# Fitting a minibinder to a SURP motif-containing protein

How does a small protein cover greasy side chains while also satisfying the polar groups scattered among them? That is the problem posed by this site on U2 snRNP-associated SURP motif-containing protein-like, from Bilateria. Helices bearing methionines and charged residues adjoin loops with exposed backbone, and any polar group buried there needs a partner to replace the water it loses.

The target sequence, possibly a single domain, is: TLCIALVKVVIPTERPLLQLIHRMIEFVVREGPMFEAMIMNREINNPMFRFLFENQSPAHVYYRWRLYSILQGETPTRWRTDEFRMFKNGSWWRPPPINPYLQGMPEELAPQVEHHIPKKGQLSE

The starting 75-residue binder is: DLSPFLFLVVIDIEQDEKKGEYRVTLKSRKGEEIVFVFDKNFNYLSVSEPRVPKIFIRYVVNILQTDILTALKNQ

Predicted complex (target, then binder):
């Protein structure tokens, strides 16, 4: 039954939380996968980092998905939306949908955009 | 010292049909494997490498709970 279960990824709307999640991902990508564990040990009592400990919360689910996505070479504005498995025999993961306005505008076909600035995935501000 | 564990990644999760125990396999970049065993409630039971720090065990539990318990909660 595990192999048919589905984890739905929802992007958090709270901007300070989203910014913290993205900053955490930057450090984990740069410093290695065990950096998360070192922060969890240091910040176990810090409510700002509660998302690292509440494994079933939507914020933690988004953090885990986004980290995986970035490590696979996807960008903050473009990722695959089809369902996938992170681990053999693990659950299915459903990525969040991409904003239709951004998804439908290729960089080379956007004549009024002087340059495309890659930003972390803050989808609502 | 967490240096030997910086590059271990989870590659497989299996559940025993009889007891419901979970076996989580992690692999290093050199191909070395470490196996964790948890009971059906994700309580730690054993690990194939005896020198694994408790902080790494908690890290593996977090991975399991995100992937497994979150998905099953929504069934």
């Amino acid at each position: 039954t595990l192999c048919i279960a589905l984890v739905k990824v929802v992007i958090p709307t709270e901007r300070p939380l989203l910014q913290l999640i993205h900053r955490m991902i930057e450090f984990v990508v740069r410093e290695g996968p065990m950096f998360e564990a070192m922060i969890m040990n240091r910040e176990i009592n810090n409510p700002m980092f509660r998302f690292l400990f509440e494994n079933q919360s939507p914020a933690h689910v988004y953090y885990r998905w986004r980290l995986y996505s970035i490590l696979q070479g996807e960008t903050p504005t473009r990722w695959r939306t089809d369902e996938f498995r992170m681990f053999k025999n693990g659950s299915w993961w459903r990525p969040p949908p991409i904003n239709p306005y951004l998804q439908g505008m290729p960089e080379e076909l956007a004549p009024q955009v002087e340059h495309h600035i890659p930003k972390k995935g803050q989808l609502s501000e | 010292d967490l240096s030997p564990f910086l590059f271990l990644v989870v590659i497989d999760i299996e559940q025993d049909e009889k007891k419901g125990e979970y076996r989580v396999t992690l692999k290093s970049r050199k191909g070395e494997e470490i196996v964790f065993v948890f009971d059906k409630n994700f309580n730690y039971l054993s690990v194939s490498e005896p020198r694994v720090p408790k902080i790494f065990i908690r890290y593996v539990v977090n991975i399991l709970q995100t992937d497994i318990l979150t998905a099953l909660k929504n069934q």

All structures here are computer models, and every binding outcome is a prediction drawn from them, not a measurement. Initially, the binder's first strand meets the target loop around Phe87 to Asn89, while its helix runs past target Met34, Met40, Asn55, His60 and Trp93. Each design mutates the incumbent, the best binder so far, and is compared with it.

## 1. Asn62→Arg

Asn62→Arg comes out behind in the prediction. In the binder helix, Asn62 rests against target Met40 and hydrogen-bonds to target Asn55. With arginine, the binder cannot be placed reliably. A long, charged side chain probably fits poorly where a compact amide sits. The starting design remains the incumbent.

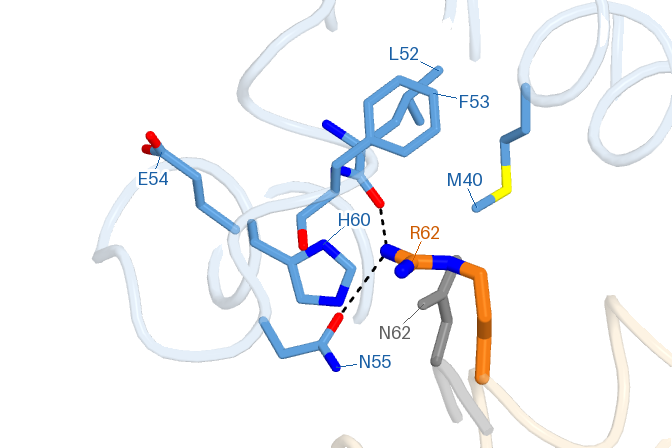
Asn62→Arg near target Met40, Asn55 and His60, with the old side chain gray, the new one orange and target residues blue. Throughout, dashed lines are the polar contacts of just the one model drawn; a bond that most other predictions lack is treated as absent in the text.

## 2. Ile13→Asp and Ala71→Leu

Together, Ile13→Asp and Ala71→Leu finish about level with the incumbent. Ile13, in the first strand, gives up its packing against target Phe87 and its backbone hydrogen bond with target Lys88; aspartate only grazes target Thr1. In the binder's tail, Ala71 merely brushes the target, whereas leucine lies against target Leu2, Ile4, Ala5, Gly90 and Ser91. The pose shifts, and gains may offset losses. Neither mutation is kept.

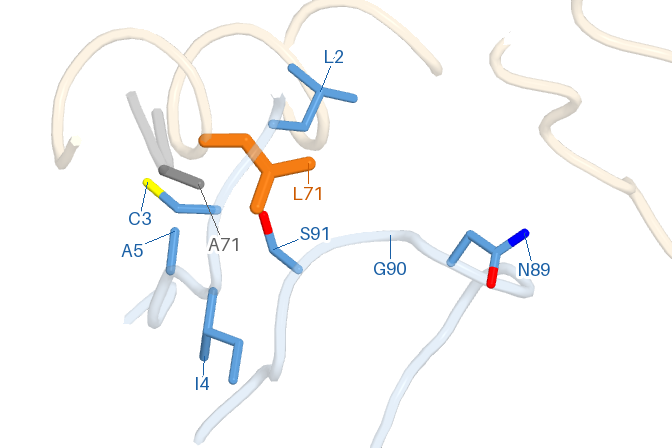
Ala71→Leu near target Leu2, Ile4, Ala5 and Ser91, with the old binder laid onto the new pose.

## 3. Phe5→Val and Val10→Met

The prediction changes little with Phe5→Val and Val10→Met. Loop residue Phe5 skims target Met34, and valine has no lasting contact. Methionine at strand position 10 meets target Phe87 just as valine does. Binder Ile13 loses Phe87 and binder Thr70 loses its hydrogen bond to the target Asn55 backbone, with no evident net cost. The incumbent stays.

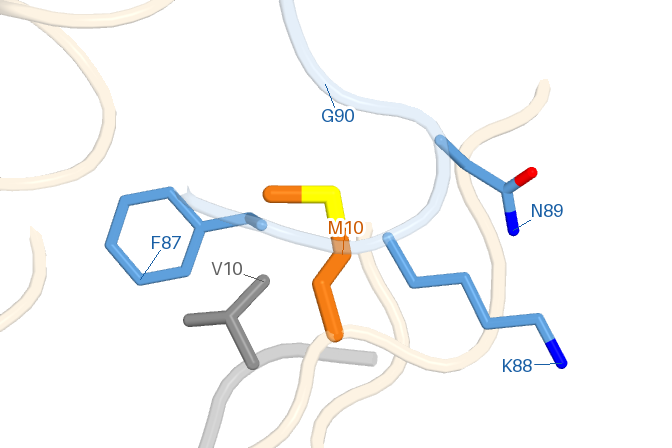
Val10→Met near target Phe87 and Lys88, with the old binder laid onto the new pose.

## 4. Leu2→Phe and Ile63→Val

Leu2→Phe with Ile63→Val is roughly a draw. Near the binder's N-terminus, phenylalanine reaches target Met34, where leucine has no steady contact. In the helix, shortening Ile63 gives up target Phe87 and most of the contact with target Arg64, while binder Thr70 picks up target Val61. Hydrophobic packing may simply be redistributed. Both mutations are dropped.

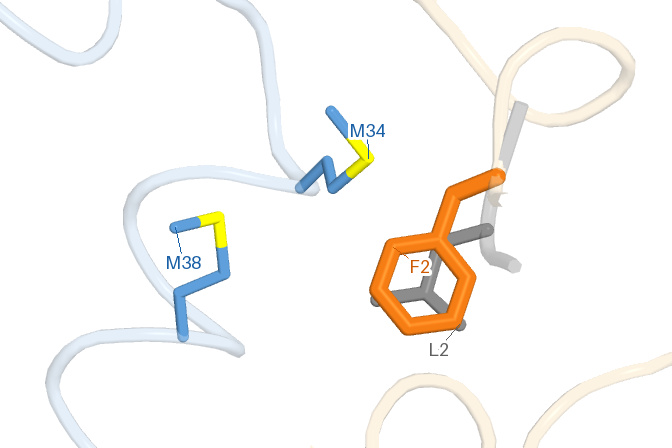
Leu2→Phe beside target Met34 and Met38.

## 5. Leu6→Phe and Thr66→Lys

Leu6→Phe and Thr66→Lys put the design behind in the prediction. Loop residue Leu6 lightly touches target Pro33. Helix residue Thr66 hydrogen-bonds to target His60 and nestles against His60, Arg64 and Trp93. The variant has no dependable pose. Lysine could be too long here, and repelled by Arg64, but either mutation may be responsible.

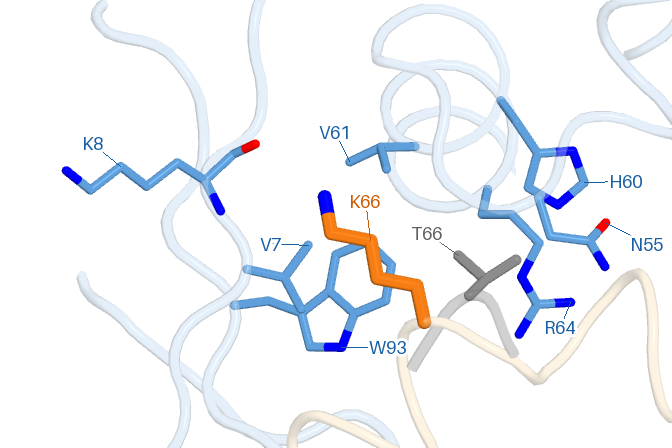
Thr66→Lys near target His60, Arg64 and Trp93, with the variant laid onto the earlier pose.

## 6. Leu6→Ile

On its own, Leu6→Ile also comes out behind. Although the leucine only brushes target Pro33, its isomer leaves the binder's placement uncertain. That faint contact does not explain the result; the loop may depend on leucine's particular shape. The starting design is still the incumbent.

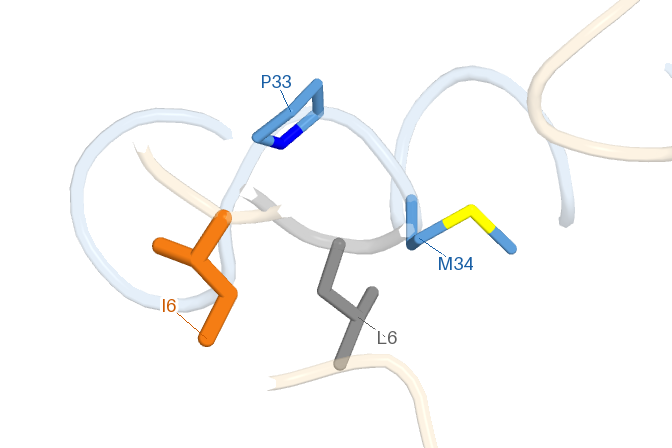
Leu6→Ile beside target Pro33 and Met34.

## 7. Val37→Thr

Val37→Thr comes out ahead in the prediction. This position in the third strand has no steady target contact with either residue. Elsewhere, binder Leu2 gains target Met34 and binder Thr66 loses target Arg64. Threonine keeps the β-branching that suits a strand and adds a hydroxyl, so an indirect effect is plausible, though the contacts leave the gain unexplained. This design becomes the incumbent.

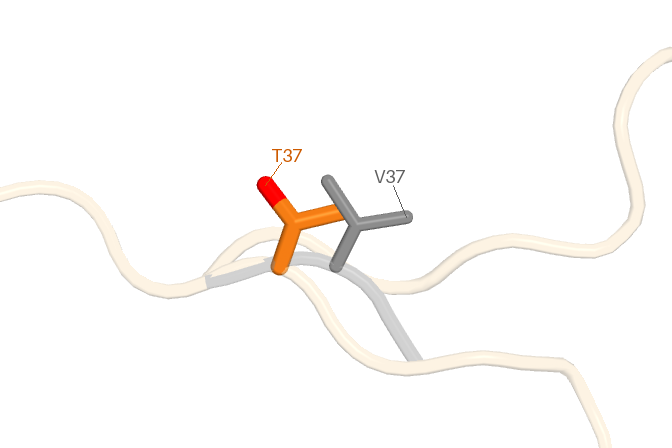
Val37→Thr, with no target residue close enough to draw.

## 8. Glu17→Lys

With Glu17→Lys, the design falls behind in the prediction. The loop glutamate makes only glancing contact with target Thr1, and the lysine variant cannot be docked with confidence. Reversing the charge could disturb local electrostatics, but so faint a contact establishes little. Glu17 stays.

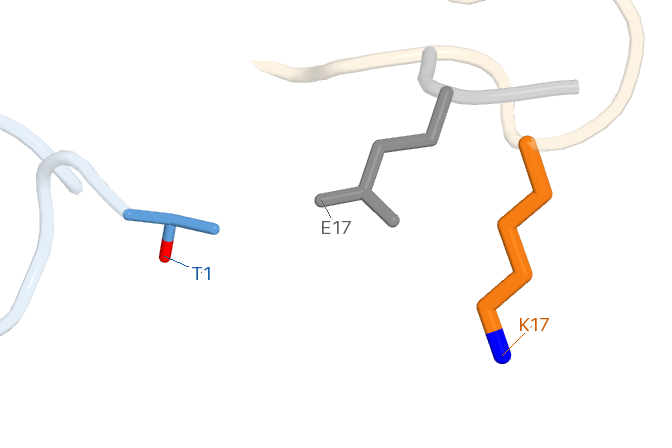
Glu17→Lys near target Thr1, with the variant laid onto the earlier pose.

## 9. Lys30→Ser

Lys30→Ser leaves the prediction essentially unchanged. Neither side chain engages the target from this binder loop, consistent with a position that tolerates a polar exchange. The mutation is not carried forward.

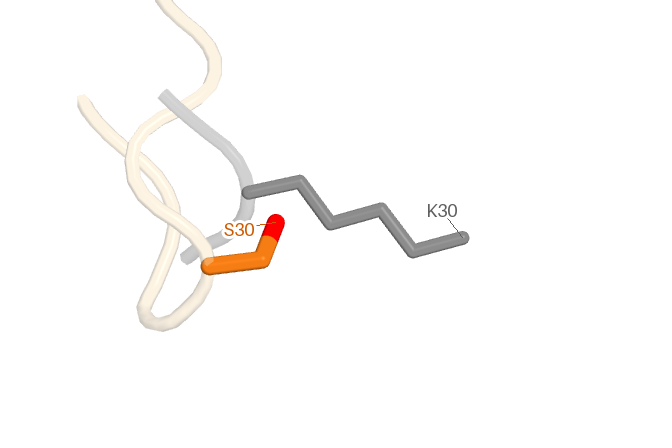
Lys30→Ser, with no target residue near enough to show.

## 10. Leu6→Ala and Ser28→Asp

The pair Leu6→Ala and Ser28→Asp comes out behind. In this incumbent, Leu6 lies against target Met34, while Ser28, in the second strand, has no persistent target contact. No reliable complex emerges. Losing leucine's shape would fit the earlier results at position 6, but the new charge at 28 could also matter. Both are discarded.

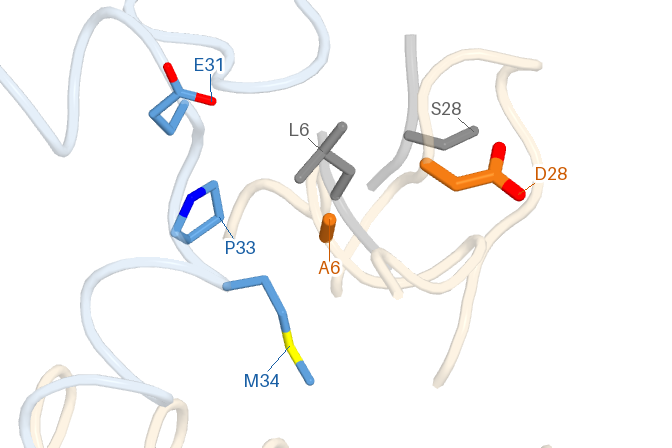
Leu6→Ala and Ser28→Asp, with target Glu31, Pro33 and Met34.

## 11. Asp67→Phe

Asp67→Phe lands behind the incumbent in the prediction. From the helix, Asp67 hydrogen-bonds to target Trp93 and to both the backbone and side chain of target Ser91. Phenylalanine cannot replace those bonds, and the pose becomes uncertain. Despite its aromatic neighbors, this spot seems to call for a small hydrogen-bond acceptor.

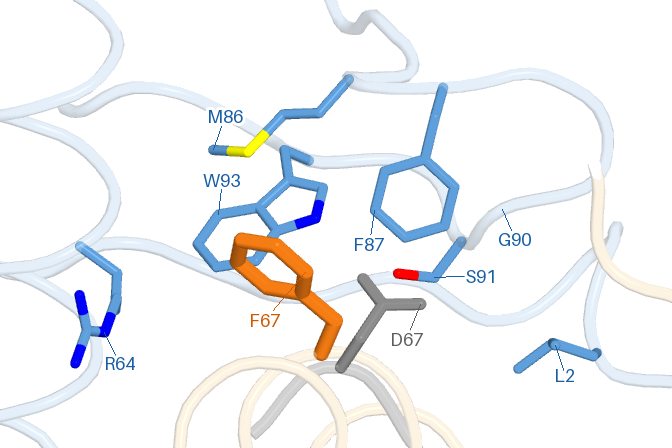
Asp67→Phe among target Phe87, Gly90, Ser91 and Trp93.

## 12. Ala71→Leu

Tested alone, Ala71→Leu comes out behind. Ala71 now sits against target Ala5, and the leucine variant finds no convincing placement. Design 2 accommodates leucine, but with Ile13→Asp, without Val37→Thr and in a shifted pose. Room for it apparently depends on context. Alanine is retained.

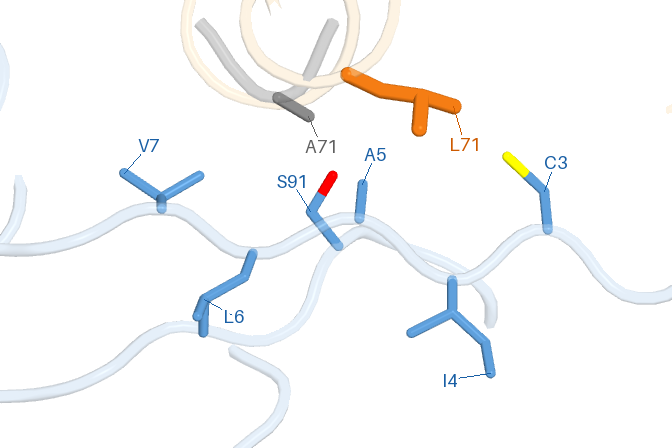
Ala71→Leu near target Ile4, Ala5, Leu6 and Ser91.

## 13. Val9→Arg and Ile11→Val

Val9→Arg with Ile11→Val comes out far ahead in the prediction. Both lie in the first strand. Position 9 has no steady target contact before or after, and position 11 keeps its backbone hydrogen bond with target Lys88. Binder Asp67 gains a hydrogen bond from its own backbone to target Ser91. These modest changes hardly explain so large a gain, and neither mutation can be credited separately. Both join Thr37 in the new incumbent.

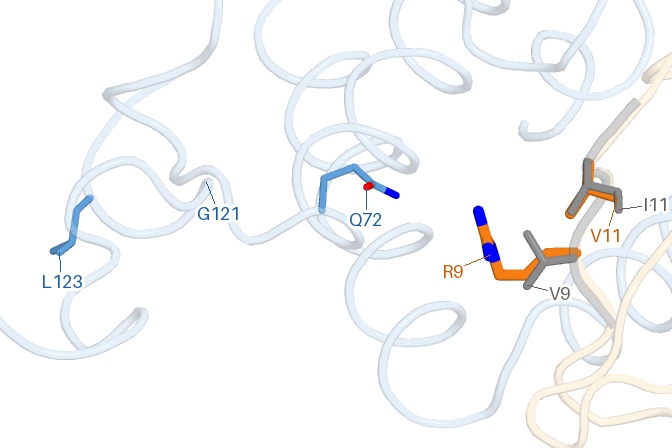
Val9→Arg and Ile11→Val, with target Gln72, Gly121 and Leu123.

## 14. Ile13→Lys

Ile13→Lys drops the design far behind in the prediction. Isoleucine covers target Phe87 and pairs through its backbone with target Lys88. Lysine instead lies against target Asn89 and hydrogen-bonds to its backbone. Binder Val11 also loses its bond with Lys88, and binder Phe7 leaves target Glu31 and Gly32. The wider loosening may be what costs so much, since design 2 loses the same Ile13 contacts yet draws level. Ile13 stays.

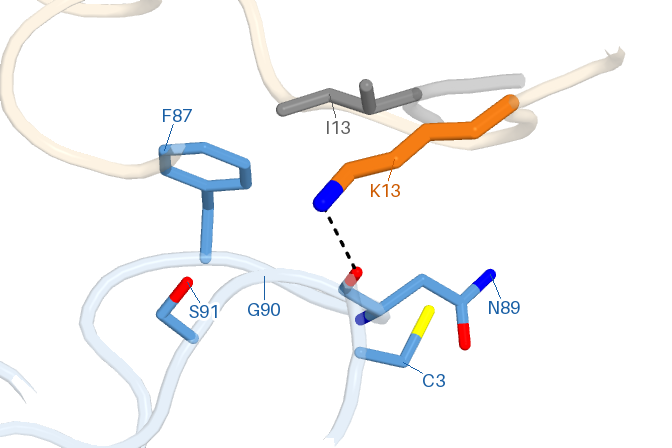
Ile13→Lys near target Phe87 and Asn89, with the old binder laid onto the new pose.

## 15. Thr66→His

Thr66→His also finishes far behind. Threonine hydrogen-bonds to target His60 while fitting against His60 and Trp93; with histidine, the model settles on no trustworthy pose. Histidine can hydrogen-bond too, so size and geometry are the likelier problem, which would also fit the lysine in design 5.

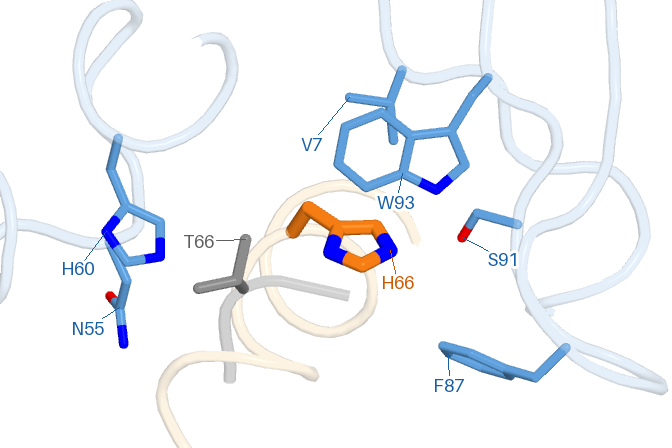
Thr66→His near target Asn55, His60 and Trp93.

## 16. Asn62→Tyr

The prediction places Asn62→Tyr far behind the incumbent. Tyrosine preserves asparagine's contact with target Met40 and its hydrogen bond to the target Leu52 backbone, but trades packing and hydrogen bonding with target Asn55 for the same with His60. Binder Thr66 and Leu69 gain contacts, while binder Phe7 loses target Glu31 and Gly32, and Asp67 loses target Phe87. As with arginine, extra bulk may upset the overall fit. Asn62 is kept.

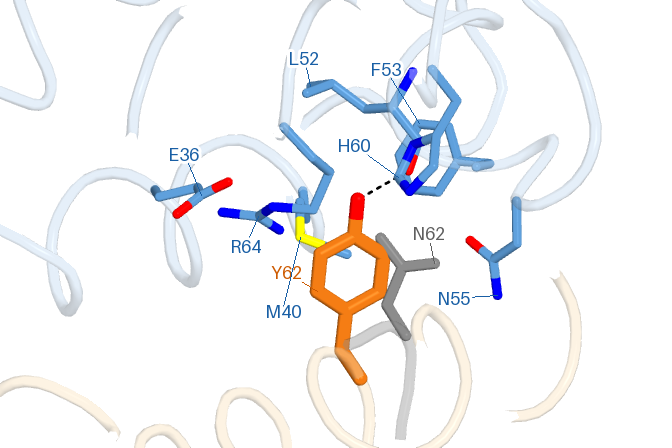
Asn62→Tyr among target Met40, Leu52, Asn55 and His60.

## 17. Arg58→Leu

Arg58→Leu comes out far behind in the prediction. Both side chains rest on target Met40 from the binder helix, so the contacts do not account for the drop. Arginine's reach or charged tip may matter in ways that leucine cannot match. The incumbent is unchanged.

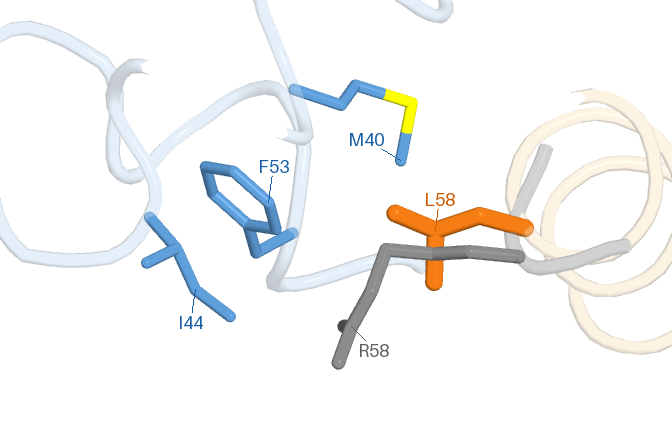
Arg58→Leu near target Met40, Ile44 and Phe53.

## 18. Val61→Arg

Val61→Arg moves the design far ahead in the prediction. Neither residue at this helix position steadily touches the target. Elsewhere, binder Asp12 gains a hydrogen bond to the target Asn89 backbone, Glu14 meets Asn89, and the Ile55 backbone bonds to target Asn41. Lost are the hydrogen bonds of binder Ile13 with target Lys88 and binder Asn62 with target Asn55, along with binder Ile68's contact with target Leu2. Arginine generally favors helices more than valine does, so it may help indirectly. This design is the new incumbent.

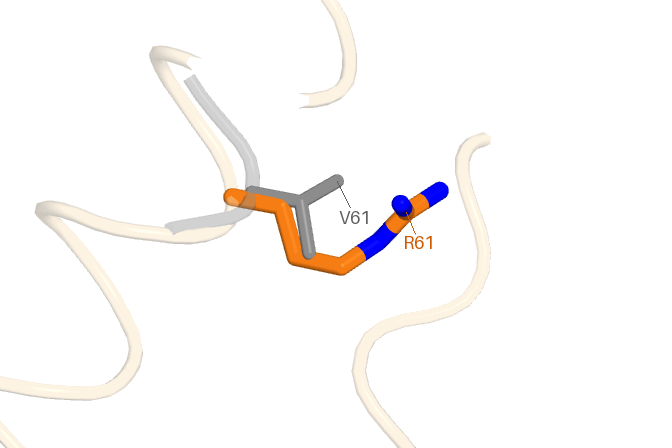
Val61→Arg, with no target residue within drawing distance.

## 19. Ile63→Ser and Gln65→Asn

Ile63→Ser and Gln65→Asn leave the design far behind. In the helix, Ile63 leans on target Arg64 and Phe87, and Gln65 hydrogen-bonds to target Asn55. The variant cannot be positioned with confidence. Serine removes hydrophobic surface, asparagine shortens the amide's reach, and both are poorer helix formers, so either could contribute. Neither is kept.

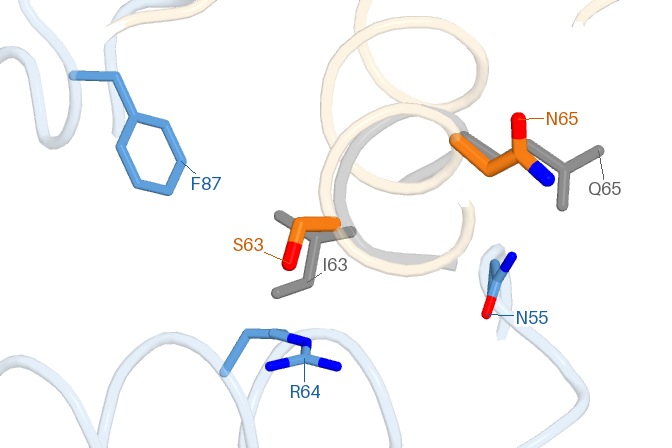
Ile63→Ser and Gln65→Asn near target Asn55, Arg64 and Phe87.

## What the predictions favor

The best design is design 18, carrying Val9→Arg, Ile11→Val, Val37→Thr and Val61→Arg. It comes out far ahead of the start in the prediction, with a confidently modelled interface.

Its sequence is: DLSPFLFLRVVDIEQDEKKGEYRVTLKSRKGEEIVFTFDKNFNYLSVSEPRVPKIFIRYVRNILQTDILTALKNQ

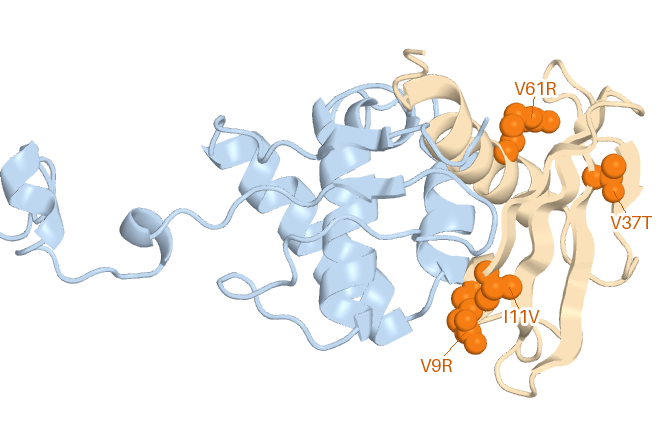
The final complex, with the target pale blue, the binder pale orange and side chains that differ from the start as orange spheres.

The predictions favor a helix that combines hydrophobic cover with compact polar partners. Binder Ile55, Phe56 and Tyr59 cover the target helix around Met34 and Ala37, assisted by Leu2 and Leu6, while Arg58 lies on target Met40. On the polar side, binder Asn62 and Thr66 hydrogen-bond to target His60, Gln65 to target Asn55, and Asp67 to target Ser91 and Trp93. Target Phe87 is met by the aliphatic side chains of binder Val10, Ile13 and Ile63, and the backbone of binder Val11 pairs with target Lys88.

The models disfavor bulk at binder positions 62, 66 and 67, and at 71 in this pose. They also argue against lysine at 13 or 17, leucine at 58, replacing Leu6, and shortening 63 and 65 together. Each advance includes a polar or charged residue replacing a valine with no steady target contact, so the predictions favor preserving the contact residues while refining the binder around them.